The target is ribosomal protein L14E/L6E/L27E from Thermoactinomycetaceae, or possibly one domain of it: MDVTVADNRPKLGQIVRVLRGREAGAYAIVIGFEEPHFVWLADGDQRKVDRPKKKNVKHIQPTHVVNEEIARVLKDVGRVPNAMLRYALNQYLLQHQSGEQKGE

The starting binder is a nanobody, numbered sequentially rather than by an antibody scheme: EVQLVESGGGLVQTGDSLRLSCAASGSDTSNKIMAWFRQAPGKQRELVARVIFAGNTMYADFAKVRFTISRDTAKQTVYLQMSSLRPEDTAVYYCAVFIDDDIYWGQGTQVTVSS

Predicted structure:
């Protein structure tokens, strides 16, 4: 019986922090998967939806925020507008940057 | 301007397989998101599947098991392999490409599945 814990998988529409590479420290949104170890990320600005970046899940830190509207649009339409990604990330950053020193 | 031409539709029987093709021209689509949608009479157009430039795919729930989207970026062509077809799959199937927050559609190809 396999005892591997797998509950920490990123979700569609989840906001994540990139830990490695040129984009280290930036936030992005999960817009796709490459099972079992990779996600596709976009931010609507540097990484637009038509040119997302593939990242190993070990090189990202998921936040607790999953944007359900983005998830629904990705499922229903197959693509989310860049403006929707930018709005979601801006709202997240406003909420978490106002707290300063809170590493959530 | 980008143009999309679907082909491969037709009349088939329940249980048959069918492969749709969509050739893109007039613009480079190799790094764009491409998709198949379908529209049955009296219903809204709905996503079937989409593929990004690197081959990652996403499917509507009804399509996950029976349909496969793929692309040949050198030919600027996207395919939809459909198997185990049912009468409820009867629809006009549309190819789409997403460019700069806009969506561009082909003319559509009719798929009719008889019992």

The target site combines a helix (L74 to V77), strand residues (I31 to F33, W40) and loops bearing L12, V49 to P52, G78, R79 and P81. All structures and binding outcomes here are computed, with no measurement behind them. Each round is compared with the parent sequence, the best design so far. Substitutions are always in the binder.

## Round 1

R50->H + F53->V alters CDR2, where R50 hydrogen-bonds to the backbone of target G78 and F53 lies against target R51. Predicted affinity falls, and the model cannot place the binder reliably. Both side chains are shorter, so either could lose its contact.

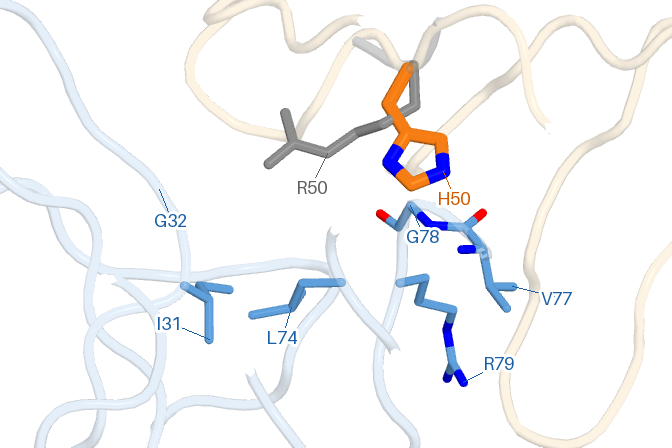
R50->H overlaid on the parent pose near target G78, with the old side chain gray, the new orange and target residues blue. Each close-up shows one of several predicted models, with close polar atoms joined by dashes; the text goes by what most predictions agree on, which may be fewer bonds.

## Round 2

I52->N replaces a CDR2 side chain resting on target W40 and P52. The variant is less likely to bind, by the model, and its pose is uncertain. In this background, a polar amide may be a poor replacement for hydrophobic contact with two rings.

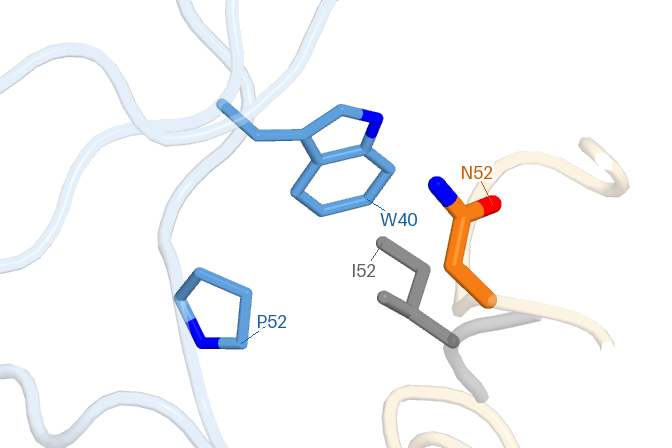
I52->N beside target W40 and P52.

## Round 3

In K32->F + F98->V, the CDR1 lysine has no lasting contact, while F98 in CDR3 sits against target V77 and R79. Predicted affinity drops, with no dependable pose. Valine may cover too little of that surface, though the new phenylalanine could also interfere.

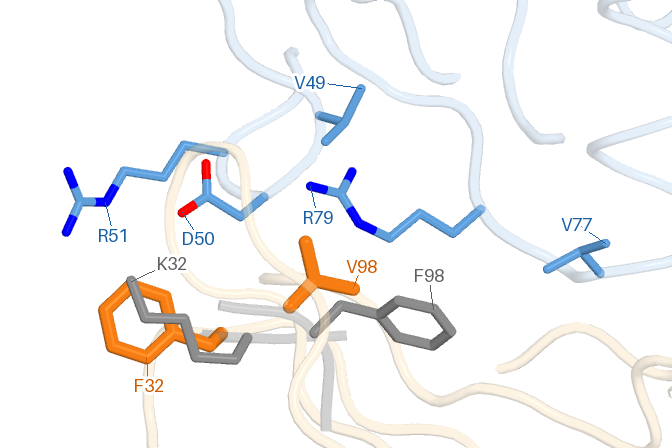
K32->F + F98->V with target R51, V77 and R79.

## Round 4

I33->K + I52->M changes two isoleucines: I33 in CDR1 touches target D50 and R79, and I52 touches target W40 and P52. The model rates binding less likely and settles on no pose. Lysine might be repelled by R79, but methionine's part is unresolved.

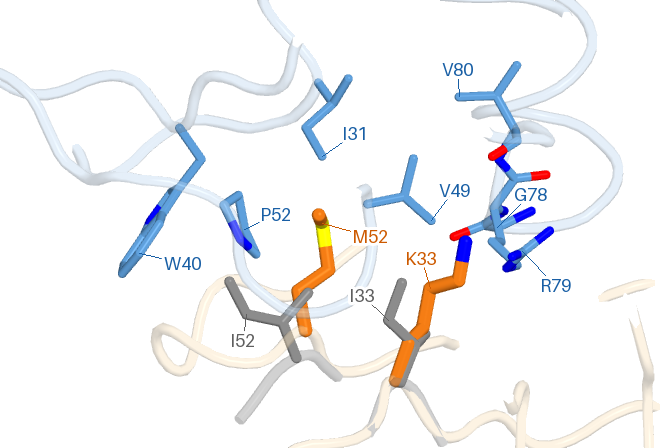
I33->K + I52->M overlaid on the parent pose near target W40, P52 and R79.

## Round 5

N31->E replaces a CDR1 residue that only grazes target D50. Predicted affinity rises. E31 forms a salt bridge with target R51, and binder D101 gains contact with target P81. Glutamate's reach and negative charge probably suit the arginine. This variant becomes the parent sequence.

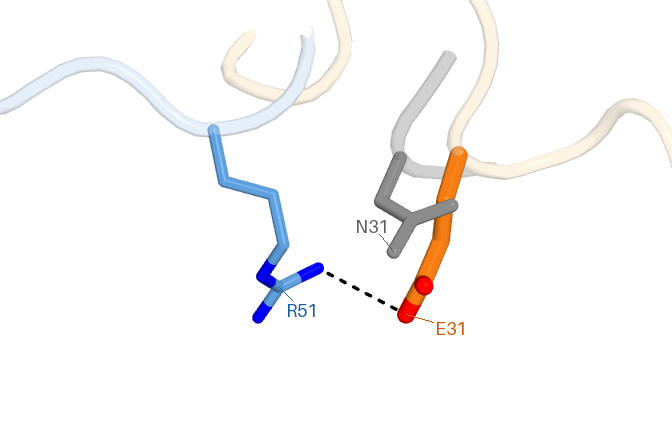
N31->E beside target R51.

## Round 6

F98->D puts an acid in place of the ring lying against target V77 and R79. Predicted affinity falls sharply, and no reliable pose emerges. Even with an arginine nearby, this position seems to need nonpolar bulk to cover the valine and the arginine's carbon chain.

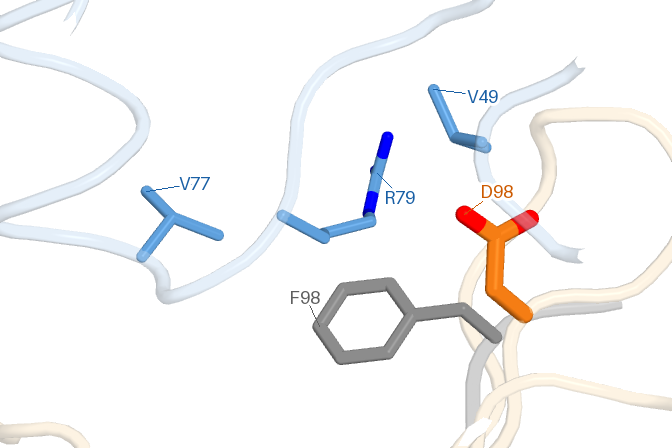
F98->D near target V77 and R79.

## Round 7

E31->Q + N56->D changes the salt-bridge partner of target R51 and a CDR2 asparagine that touches target W40 and hydrogen-bonds to the target F33 backbone. Binding becomes less likely, by the model. Q31 makes only a neutral hydrogen bond to R51, and D56 keeps W40 but loses F33. Binder D101 also loses a hydrogen bond to the backbone of target N82. Any of these losses could contribute.

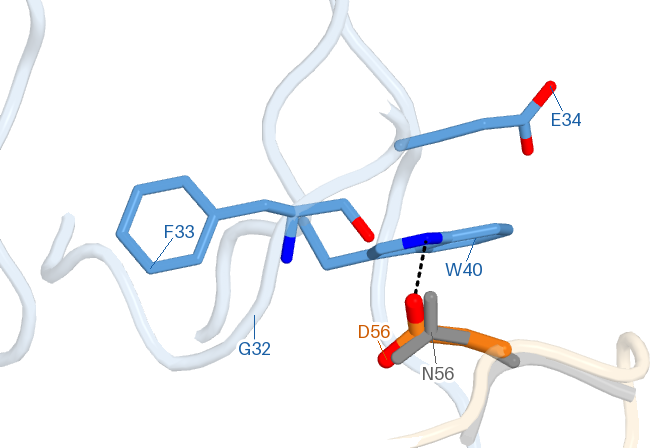
N56->D near target F33 and W40.

## Round 8

R50->H, alone this time, removes an arginine that in this parent hydrogen-bonds to the backbones of target I31 and G78. Predicted affinity plunges, leaving no trustworthy pose. A short, rigid ring probably fits poorly where a flexible arginine reaches both sites.

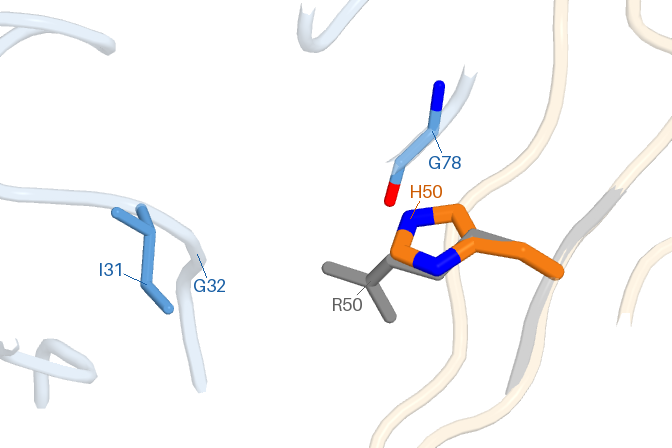
R50->H overlaid on the parent pose near target I31 and G78.

## Round 9

E31->W + I33->N replaces the acid paired with target R51 and the isoleucine against target R79. The model finds binding far less likely and cannot position the nanobody. Tryptophan cannot form a salt bridge and asparagine offers less nonpolar surface, so both are plausible causes.

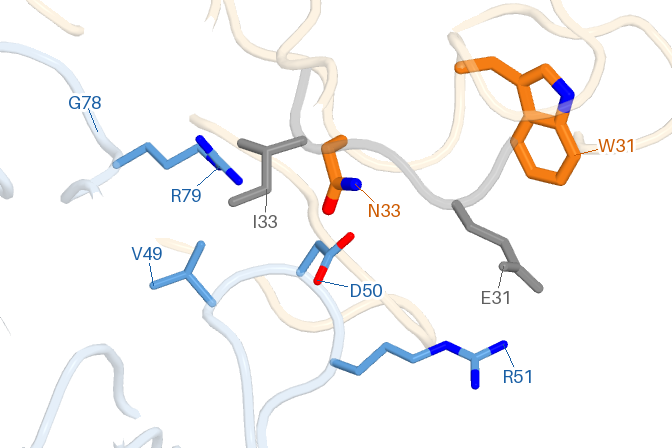
E31->W + I33->N near target R51 and R79.

## Round 10

I52->N + M58->L revisits the contact with target W40 and P52 and changes a CDR2 methionine touching target L12. Predicted affinity rises, giving a new parent sequence. N52 only brushes P52, but binder F53 now reaches both rings, and L58 meets target L74. The backbone of binder D100 gains a hydrogen bond to target R79, while D101 loses its bond to target N82.

I52->N alone lowered predicted affinity in round 2, so leucine's hydrophobic fit may compensate here. However, the parent now also carries E31, and leucine is never tested alone.

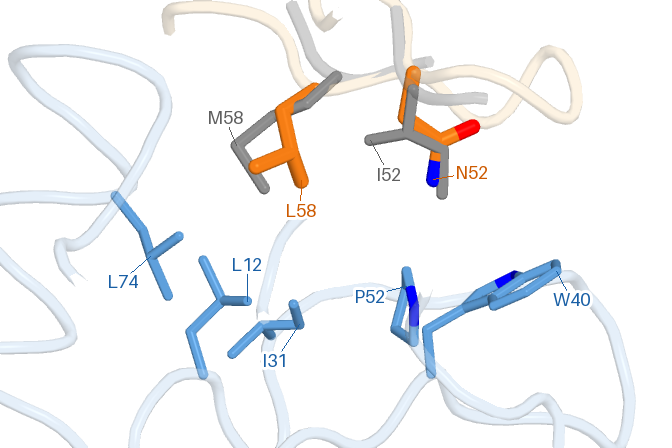
I52->N + M58->L with target L12, W40, P52 and L74.

## Round 11

F53->Q + A54->V alters neighbors in CDR2: F53 contacts target W40, R51 and P52, and A54 touches W40. Predicted affinity falls steeply, and the pose is unresolved. Glutamine may miss the ring's broad contacts, or valine may crowd W40.

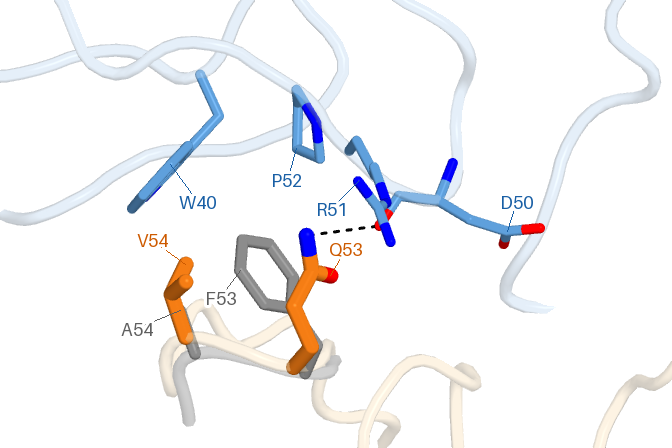
F53->Q + A54->V near target W40, R51 and P52.

## Round 12

E31->D + N56->Q shortens the partner of target R51 and lengthens the residue contacting target F33 and W40. This design is less likely to bind, by the model. D31 scarcely reaches R51, Q56 keeps W40 but loses the backbone hydrogen bond, and binder F53 trades W40 for target D50. The lost salt bridge suggests that length matters alongside charge, although Q56 may share the cost.

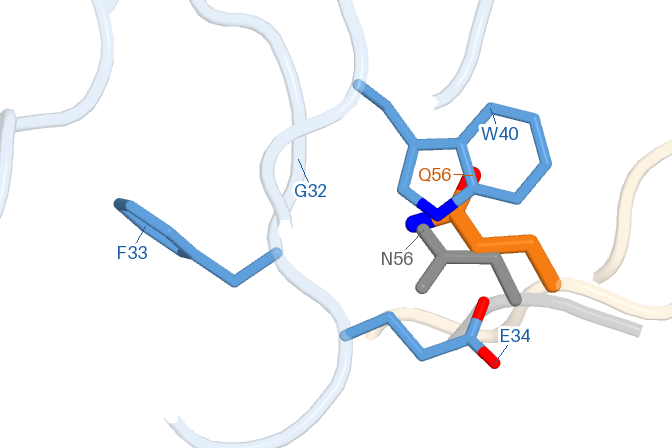
N56->Q near target F33 and W40.

## Round 13

E31->V + D101->V removes two acids: E31 pairs with target R51, while D101 in CDR3 pairs with target R79 and touches P81. Predicted affinity drops greatly, and no convincing pose remains. Valine can make neither salt bridge, which likely explains the drop without showing which matters more.

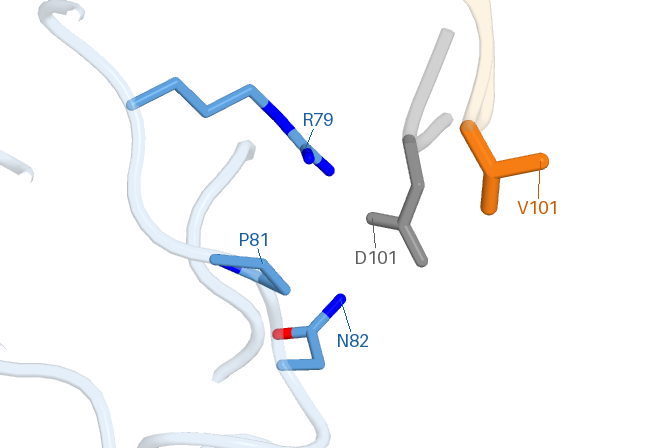
D101->V overlaid on the parent pose near target R79 and P81.

## Round 14

I33->T + D100->P changes two partners of target R79, contacted by the I33 side chain and the D100 backbone. By the model, binding is much less likely, and the placement is uncertain. Threonine shrinks the nonpolar contact, while proline could distort CDR3.

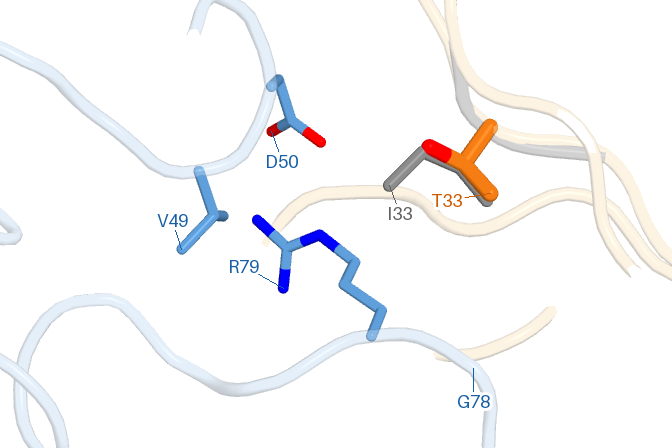
I33->T overlaid on the parent pose near target D50 and R79.

## Round 15

N56->G + D102->N removes the side chain contacting target F33 and W40 and neutralizes a CDR3 residue with no persistent contact. Predicted affinity rises substantially, and both substitutions enter the parent sequence. G56 only skims W40, N102 still has no stable partner, and binder L58 adds target L12. The F33 hydrogen bond is therefore dispensable here. The contacts do not explain so large a gain; glycine may ease crowding, or the charge change may help.

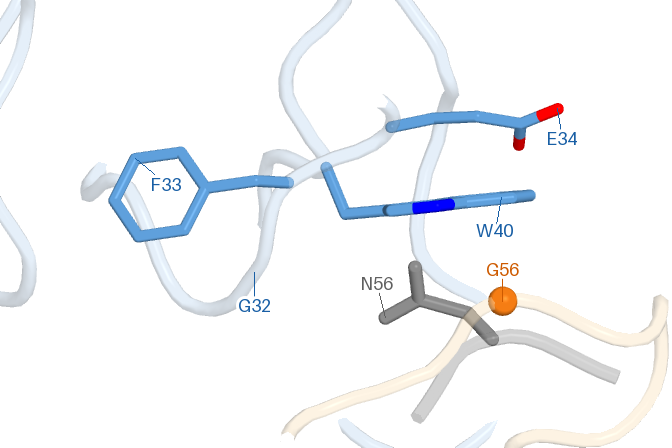
N56->G near target F33 and W40.

## Round 16

G56->E adds a long, charged side chain where glycine skims target W40. Predicted affinity falls markedly. E56 lies against W40, so more contact is not automatically better. Bulk, a poorly solvated charge or lost backbone freedom could be responsible.

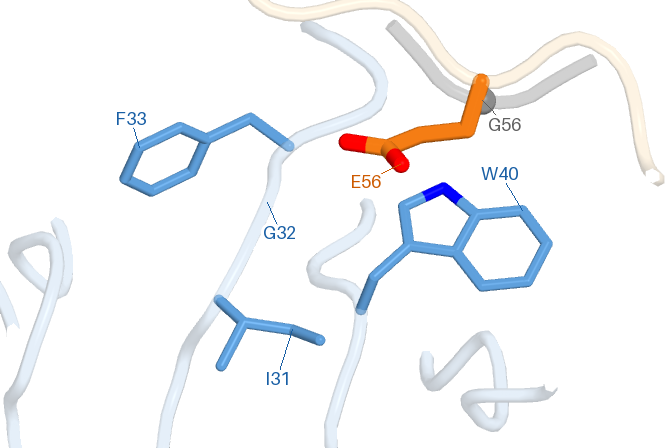
G56->E near target F33 and W40.

## Round 17

R50->S + D100->R changes the arginine bonded to the backbones of target I31 and G78, and the aspartate whose backbone bonds to target R79. The model rates binding less likely. S50 keeps G78 but loses I31, R100 preserves the backbone bond, and framework L47 gains contact with target G78. Serine thus permits a pose where histidine does not. The decline may reflect the missing I31 bond or repulsion between R100 and target R79.

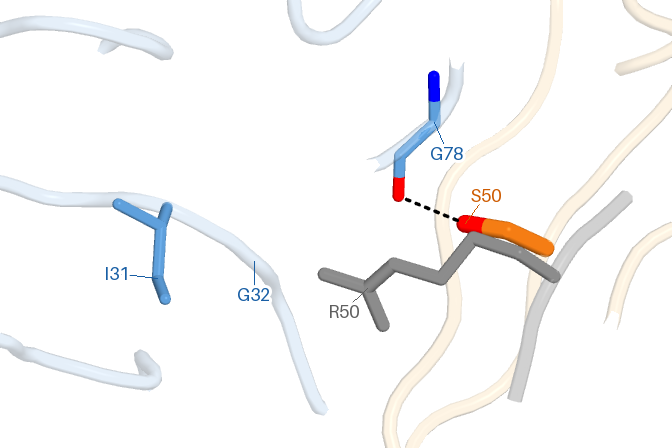
R50->S near target I31 and G78.

## What the predictions favor

The best design comes from round 15 and carries N31->E + I52->N + N56->G + M58->L + D102->N: EVQLVESGGGLVQTGDSLRLSCAASGSDTSEKIMAWFRQAPGKQRELVARVNFAGGTLYADFAKVRFTISRDTAKQTVYLQMSSLRPEDTAVYYCAVFIDDNIYWGQGTQVTVSS

Its predicted affinity is far above that of the start, and its interface is modelled with confidence.

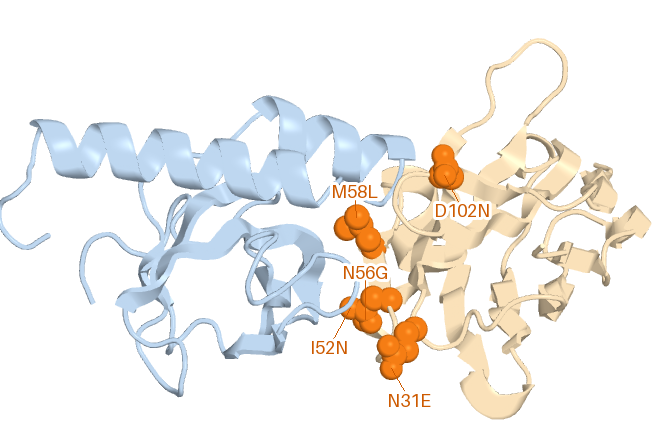
The final complex, target pale blue and binder pale orange, with side chains that differ from the start as orange spheres.

The predictions favor acids facing the target's arginines: a long glutamate at binder position 31 for R51, and aspartate at 101 for R79. Binder R50 hydrogen-bonds to the backbones of target I31 and G78, and the D100 backbone bonds to target R79.

Nonpolar side chains carry the rest. Binder F98 covers target V77 and R79, I33 also meets R79, F53 lies against target R51 and P52, and L58 reaches target L12 and L74. Framework F37 and L47, never varied, sit against target V77.

The clearest things to avoid are histidine at binder position 50, aspartate at 98 and glutamate at 56, where the best design has glycine. On the weaker evidence of paired substitutions, the predictions also disfavor shortening or neutralizing E31, removing the charge of D101, making I33 polar and giving up the ring of F53.